Redesigning a minibinder for a ribose-phosphate pyrophosphokinase-like protein

The surface this binder covers takes in the target's N-terminus, one side of a helix and a row of neighboring strands, with nonpolar side chains bordered by arginines. The target is a ribose-phosphate pyrophosphokinase-like domain-containing protein from Nitrobacteraceae, possibly just one domain of it. The 86-residue binder meets it with two helices.

Target sequence: MSTIALQTLPCGADAAKRLAARLGLACGEIAVHRFPDGELRVAVAPATDTAILYAPLDQPNDKLITLLFAAEALRRNGAKRLVLVAPYLCYMRQDAAFHAGEAISQRAMGNLLATTVDRVVTVNAHLHRTPDIRTVFPGIEA

Starting binder sequence: DKKDRKRLKRLEKKRKKLQKIFRTLEKIYRKLQKEKKKSSGKKRKKVEKEIREVLKEAQILVPIIRNTIDQVIYVTLKIQEKEANN

This is the structural model for those sequences.
Amino acid sequence: MSTIALQTLPCGADAAKRLAARLGLACGEIAVHRFPDGELRVAVAPATDTAILYAPLDQPNDKLITLLFAAEALRRNGAKRLVLVAPYLCYMRQDAAFHAGEAISQRAMGNLLATTVDRVVTVNAHLHRTPDIRTVFPGIEA
Amino acid sequence: DKKDRKRLKRLEKKRKKLQKIFRTLEKIYRKLQKEKKKSSGKKRKKVEKEIREVLKEAQILVPIIRNTIDQVIYVTLKIQEKEANN
């Protein structure tokens, strides 16, 4: 039978547990260990068929790597559908190259998330400048 | 916003109903699997048919539950963002 549970980054644990309780779902915490050289070790709670990854993406860079590794572990351990729940998205203000050579970080981050998860659920004040979120996250509903 | 909170209440009621039906199907599925282990011949084939029917019903519910959960999450985040901006 199909199963659904939340898995949260440590920084979002309190909010994720409240959300999980509202939904009648279990909530596990993703374990993150940072080595002295800056590398991360990531371990996930037991996988369900759908895993809802709760991650506020303020101060996003380590969290994005954590999500990448968590997604690998979850899919390898049987997760068929990954949903990112991000109360805050990152890099949404960097939606154009304003000077030559600048990365369009919104597009790059969108492509990363599209290859990592199957769906993104978020609210973001800067989406008003993005006419269709699906052009940023191809194959993802938001 | 009163509109969003009303929508959230309806969605939560729908989600609770759907998840309760799904848990009932899981219970029935488990009982049928135990019954299958104890059965043979014509009785076993009847139990196997009932298992297939329960799985078919569960499969129809899964996308509806997924979508309802996603909507609850979205409206919850929307309300929280508005409250944070006030």

Every structure and every effect on binding here is computed, and none is measured. Each candidate is made from, and compared with, the best design so far, called the template. Replacements are always in the binder.

Is Glu81Ala likely to strengthen binding?

Prediction: No, it is probably neutral. The binder's Glu81, on the second helix, rests against Val123 in a target loop, whereas alanine only grazes it. That contact seems to contribute little, and the template keeps its glutamate.

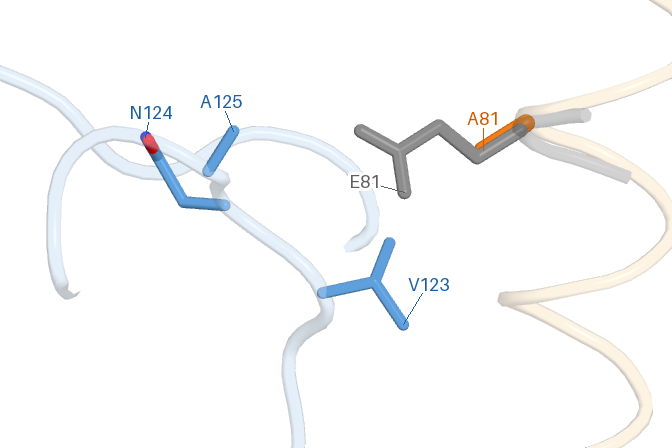
Glu81Ala near the target's Val123, Asn124 and Ala125, with the old side chain gray, the new one orange and target residues blue. Here and below, any dashes link polar atoms that lie close in one sampled model; the text counts only contacts that most of the models share.

Is binding better after Arg66Glu, or not?

Prediction: Better, yes. Arg66, on the binder's second helix, puts a positive charge beside the target's Arg81. Glutamate turns that pairing into a salt bridge and adds a hydrogen bond to the target's Thr50. Exchanging repulsion for attraction is the likely source of the gain, which comes even though the binder's Leu77 loses touch with the target's Val121. This candidate becomes the template.

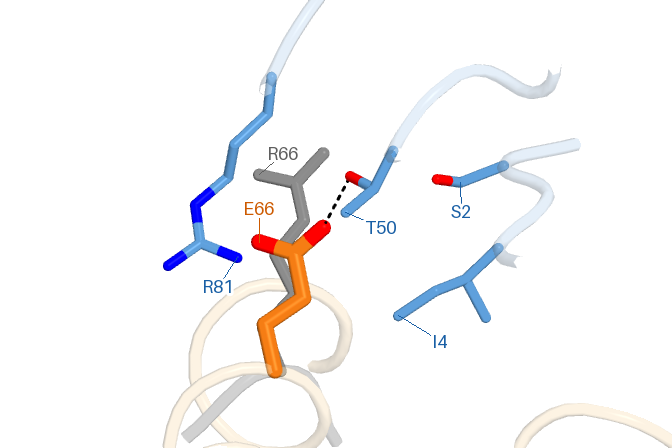
Arg66Glu with the target's Ser2, Ile4, Thr50 and Arg81.

Is the Glu26Val variant worth synthesizing if the goal is tighter binding?

Prediction: No, it probably binds worse. Glu26, on the binder's first helix, lies against the target's Met1, while the shorter, branched valine finds no lasting contact. The binder's Phe22 also lets go of Met1, and its Val62 of the target's Ser2, suggesting a looser hold on the whole N-terminus. Glu26 stays.

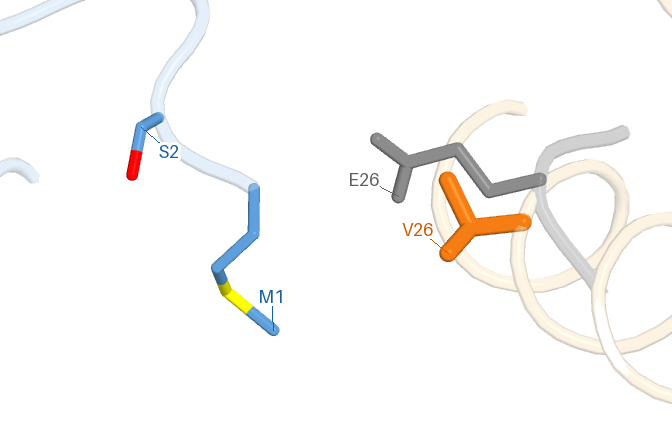
Glu26Val beside the target's Met1 and Ser2.

Does Glu66Asp strengthen the binding of the binder to the target?

Prediction: No, binding gets much weaker. The binder's Glu66 reaches both Thr50 and Arg81 of the target, but with aspartate the complex cannot be modelled reliably, so there are no new contacts to read. The charge is the same, which suggests that length matters: one methylene less may leave the carboxylate short of its partners. Aspartate is also less favorable in helices. The template is unchanged.

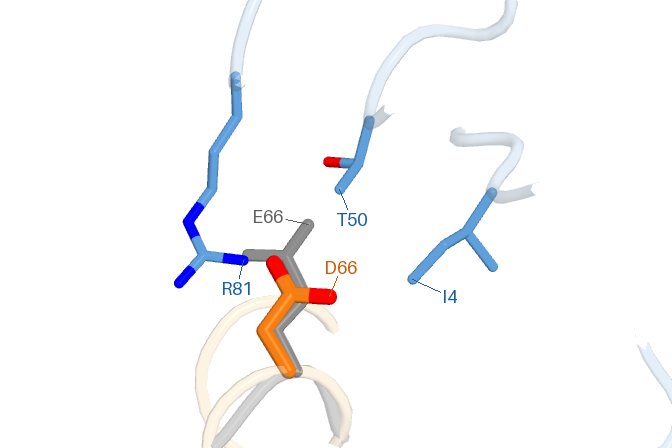
Glu66Asp laid onto the template's pose, with the target's Ile4, Thr50 and Arg81.

Is Asp70Glu likely to strengthen binding?

Prediction: Yes, likely. Asp70, one turn along the binder's second helix from Glu66, already forms salt bridges with the target's Arg81 and Arg119. Glutamate keeps them and also touches Val83 and Val121 on the target's strands. Nearby contacts shift, with the binder's Glu66 gaining the target's Ile4 and its Ile73 and Leu77 losing Val121 and Val123, respectively. The longer side chain plausibly helps by covering nonpolar surface while still delivering its charge. Glu70 joins Glu66 in the template.

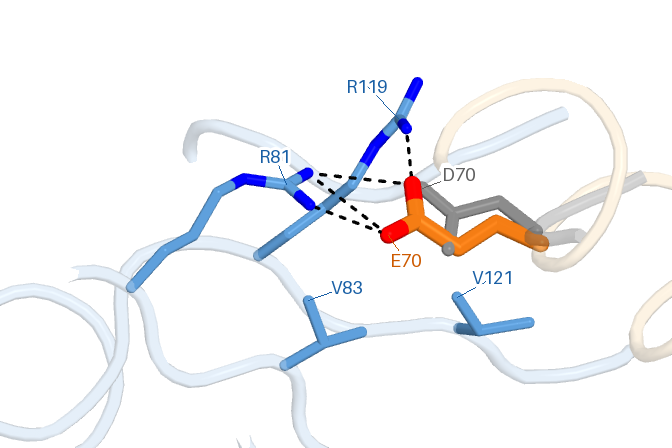
Asp70Glu among the target's Arg81, Val83, Arg119 and Val121.

Is binding better after Tyr29His, or not?

Prediction: Not better; about the same. Tyrosine and histidine at this position on the binder's first helix both lie against the target's Met1. The smaller ring appears to do the same job, and the template retains Tyr29.

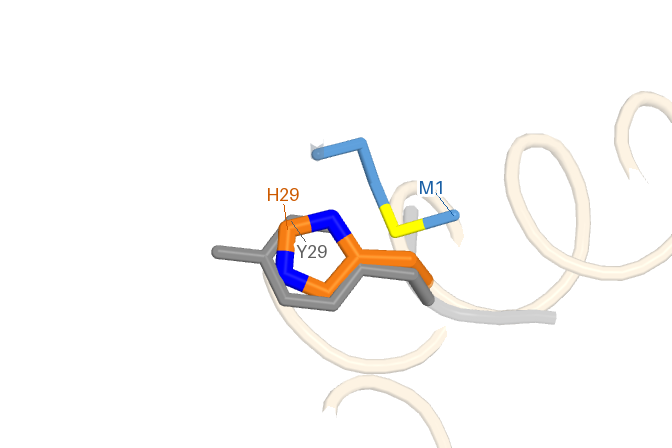
Tyr29His next to the target's Met1.

Is Glu26Val worth synthesizing for tighter binding now that the template carries Glu70?

Prediction: No, it probably binds worse here too. Valine only brushes the target's Met1, which glutamate contacts steadily. The binder's Phe22 and Tyr29 both lose Met1, and Phe22 loses the target's Ser2 as well. A nonpolar side chain is evidently no sure benefit beside a methionine, and the replacement is dropped.

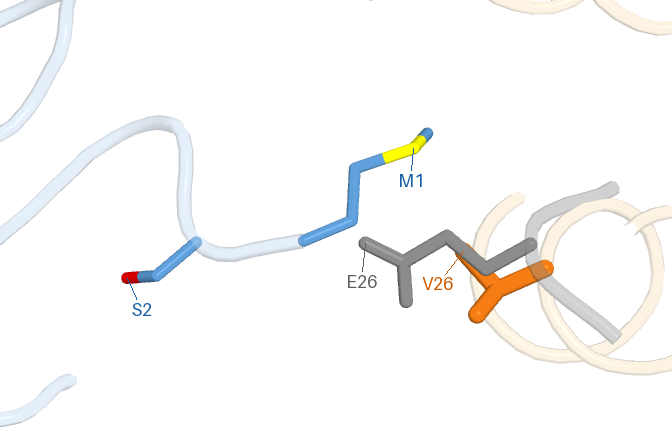
Glu26Val with the target's Met1 and Ser2.

Does Leu55Tyr/Tyr74Thr strengthen the binder's hold on the target?

Prediction: No, binding gets weaker. Both positions are on the binder's second helix. Tyr55 makes fuller contact with the target's Met1 than leucine does. Thr74, however, gives up the tyrosine's contacts with the target's Val123 and Ala142 and scarcely reaches Val121. Among other shifts, the binder's Asn67 loses a hydrogen bond to the target's Arg119. Removing the ring at 74 is a plausible cost, but neither replacement is tested alone, and neither is kept.

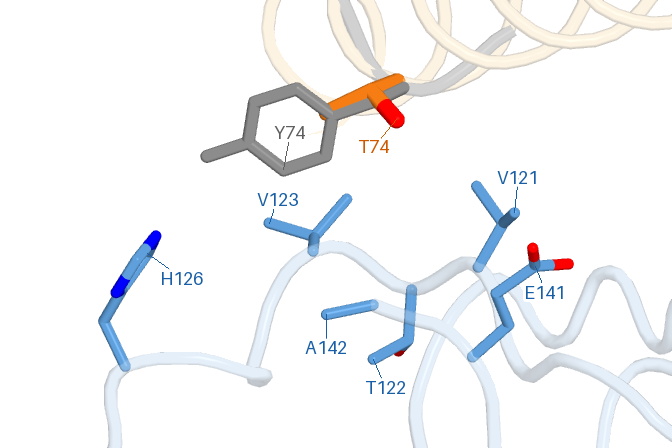
Tyr74Thr near the target's Val121, Val123, Glu141 and Ala142.

Is Glu12Phe/Glu26Phe likely to strengthen binding?

Prediction: No, it probably weakens it greatly. On the binder's first helix, Phe12 lies against the target's Arg22 and Leu23 but cannot make Glu12's salt bridge to Arg22. The binder's Arg15 and Gln19 also lose hydrogen bonds to the backbone of the target's Arg22 and Leu23, respectively. Phe26 still touches the target's Met1. The disrupted polar network could explain the drop, although the share of each replacement is unknown. Both glutamates remain.

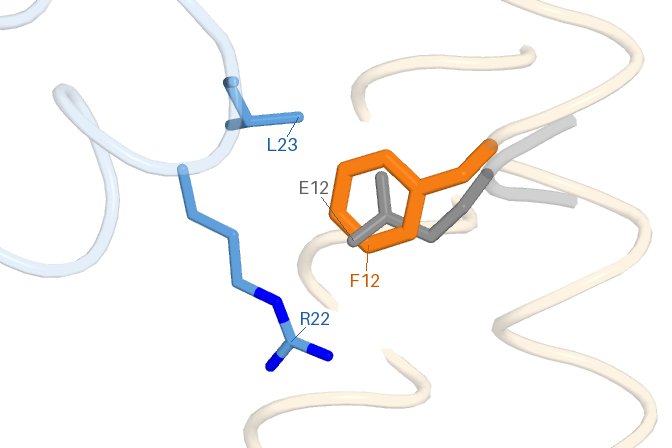
Glu12Phe beside the target's Arg22 and Leu23.

Is binding better after Glu66Leu, or not?

Prediction: No, it is worse. Leucine touches the target's Thr50 and Arg81, but offers neither glutamate's hydrogen bond to the former nor its salt bridge to the latter. The binder's Asn67 also loses its hydrogen bond to the target's Arg119. Taken with arginine and aspartate, this suggests that the site rewards negative charge and reach together. The template keeps Glu66.

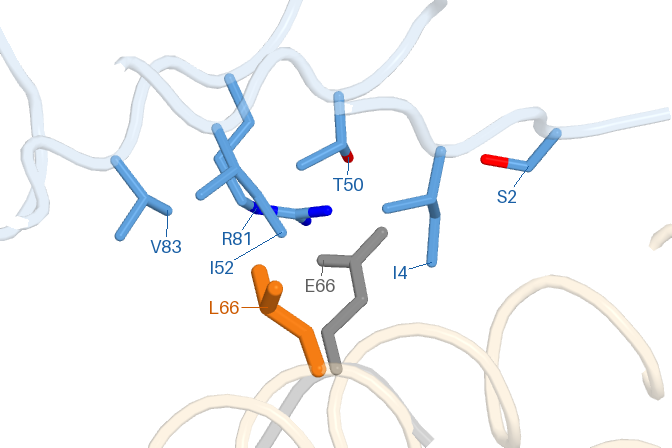
Glu66Leu with the target's Ile4, Thr50, Ile52 and Arg81.

Is the Tyr29His/Thr76Lys variant worth making for tighter binding?

Prediction: No, it probably binds far worse. Thr76, on the binder's second helix, only skims the target's Leu19 and Arg22. Lysine rests on Leu19 but brings a positive charge close to Arg22. His29 no longer holds the target's Met1, and the binder also loses contacts with the target's Ser2 and Leu23. Since Tyr29His alone is predicted to be neutral on this template, Lys76 is the likelier cause, presumably through repulsion. The pair is discarded.

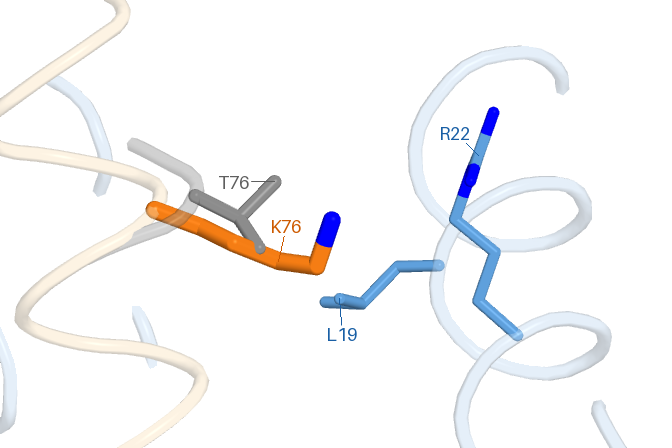
Thr76Lys near the target's Leu19 and Arg22.

Does Tyr29His/Val62Phe strengthen binding to the target?

Prediction: Yes, it strengthens binding. Val62, on the binder's second helix, touches only the target's Ser2, while phenylalanine spreads across Ser2, Thr3, Ile4 and Thr50. His29 meets the target's Met1 as tyrosine does. Some neighboring contacts lapse, including that of the binder's Glu66 with the target's Ile4. Because Tyr29His alone makes little predicted difference, the gain probably comes from the broad ring at 62 covering surface that valine cannot reach. Both replacements enter the template.

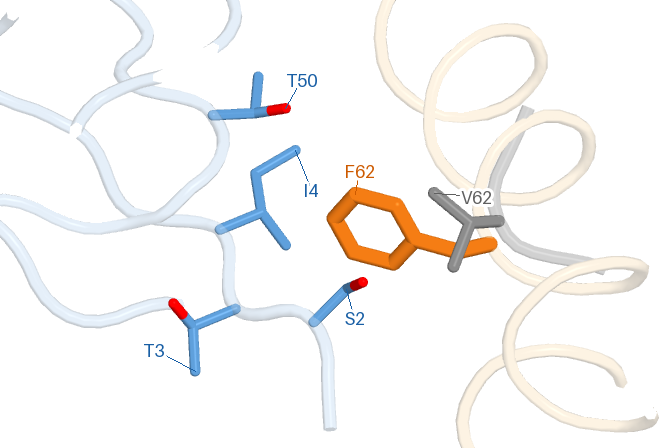
Val62Phe with the target's Ser2, Thr3, Ile4 and Thr50.

Is Arg7Trp/Ile73Arg likely to strengthen binding?

Prediction: No, it probably weakens it severely, and no dependable model of the complex emerges. Arg7, on the binder's first helix, has no regular target partner. Ile73, on the second, sits among the target's Leu19, Leu23, Ile52 and Val85. Burying a long, charged side chain in that hydrophobic patch should be costly, making Arg73 the natural suspect, though an effect of Trp7 cannot be excluded. Neither is carried forward.

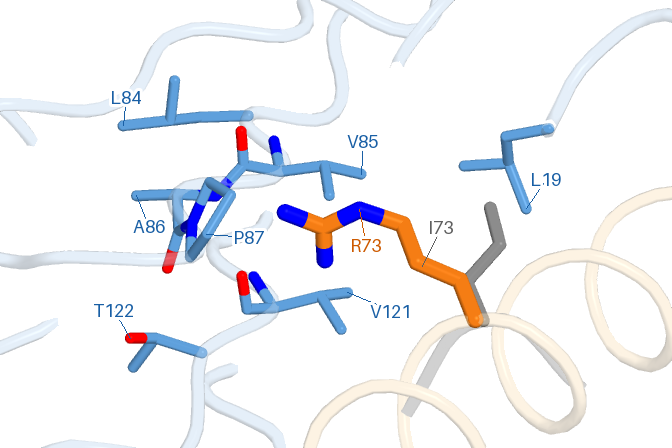
Ile73Arg laid onto the template's pose, with the target's Leu19, Val85, Pro87 and Val121.

Is binding better after Glu26Asp, or not?

Prediction: Not better; essentially unchanged. Aspartate preserves the contact with the target's Met1, while the binder's Leu25 gains Met1 and its Phe22 gains the target's Ser2. Shortness alone therefore seems not to explain the valine results. Branching or loss of charge may matter, but the contacts do not settle which. Glu26 stays.

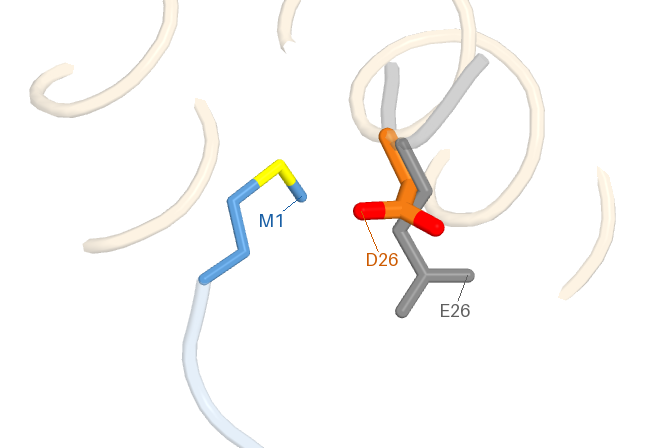
Glu26Asp beside the target's Met1.

Is Glu70Leu/Glu81Tyr worth synthesizing if tighter binding is the goal?

Prediction: Probably not; binding looks unchanged. The binder's Leu70 gives up the salt bridges to the target's Arg81 and Arg119 and lies against Ile52, Val83 and Arg119. Its Tyr81 keeps the target's Val123 and adds a hydrogen bond to Asn124. New packing at either position may offset the lost charge pairing, but the two effects cannot be separated. The template stands.

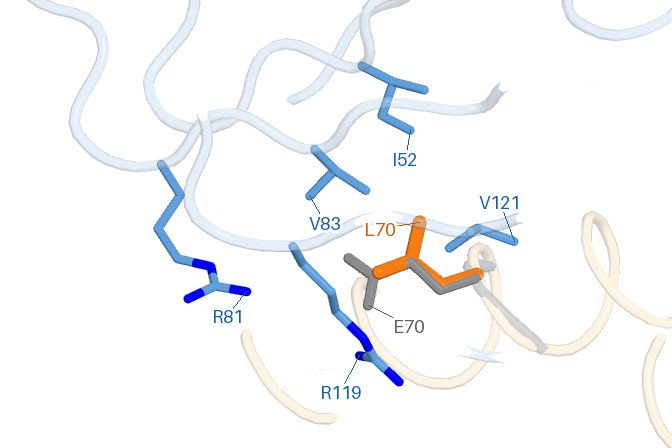
Glu70Leu among the target's Ile52, Arg81, Val83, Arg119 and Val121.

Does Phe62Tyr/Ile73Leu strengthen the binder's grip on the target?

Prediction: No, binding gets weaker. The binder's Tyr62 still covers the target's Ser2, Thr3 and Ile4, and forms hydrogen bonds to Thr50 and the backbone of Thr3. Leu73 retains the target's Leu19, Leu23 and Ile52 but loses Val85. Leucine may fit the patch less well, or the new hydroxyl may not repay the cost of leaving water. Either replacement could be responsible, and neither is kept.

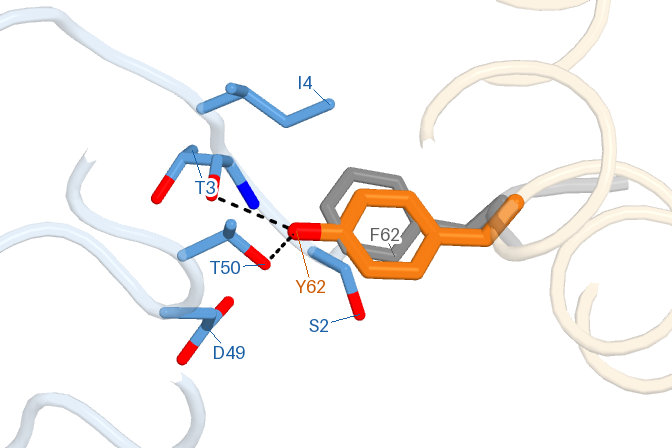
Phe62Tyr with the target's Ser2, Thr3, Ile4, Asp49 and Thr50.

The best design overall carries Tyr29His/Val62Phe/Arg66Glu/Asp70Glu. It is predicted to bind far better than the starting binder, and its interface is modelled with confidence.

Final binder sequence: DKKDRKRLKRLEKKRKKLQKIFRTLEKIHRKLQKEKKKSSGKKRKKVEKEIREVLKEAQILFPIIENTIEQVIYVTLKIQEKEANN

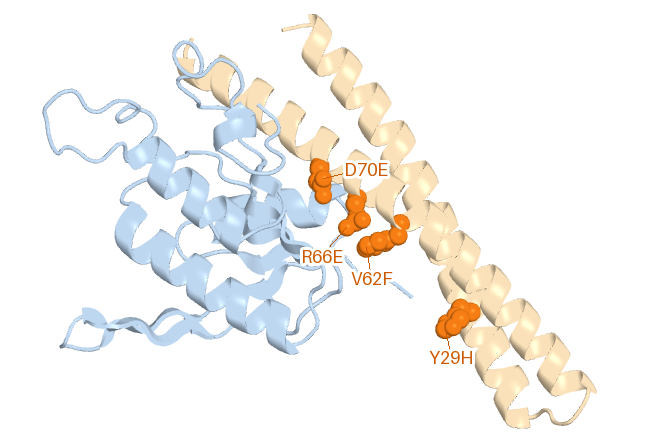
The final complex, with the target pale blue, the binder pale orange and side chains that differ from the start as orange spheres.

What, then, does this target want from a binder?

The predictions favor a second helix that pairs hydrophobic packing with well-placed acids. At binder position 66 they favor glutamate, reaching the target's Thr50 and Arg81. At 70 they prefer glutamate to aspartate against the target's Arg81 and Arg119, though leucine is tolerated alongside Tyr81. Phenylalanine suits 62, over the target's N-terminal residues and Thr50. The best model keeps Ile73 in the hydrophobic patch, with Tyr74 and Leu77 against the target's Val123.

On the first helix, the predictions support keeping Glu12, Arg15 and Gln19 facing the target's Arg22 and Leu23. Around the target's Met1, they accept either acid at binder position 26 and tyrosine or histidine at 29. Binder position 81 appears forgiving.

They argue against positive charge near the target's arginines, as at binder positions 66 and 76, against aspartate or leucine at 66, and against valine at 26. On the weaker evidence of paired replacements, they also discourage a charge at 73, a small side chain at 74 and the loss of the acid at 12.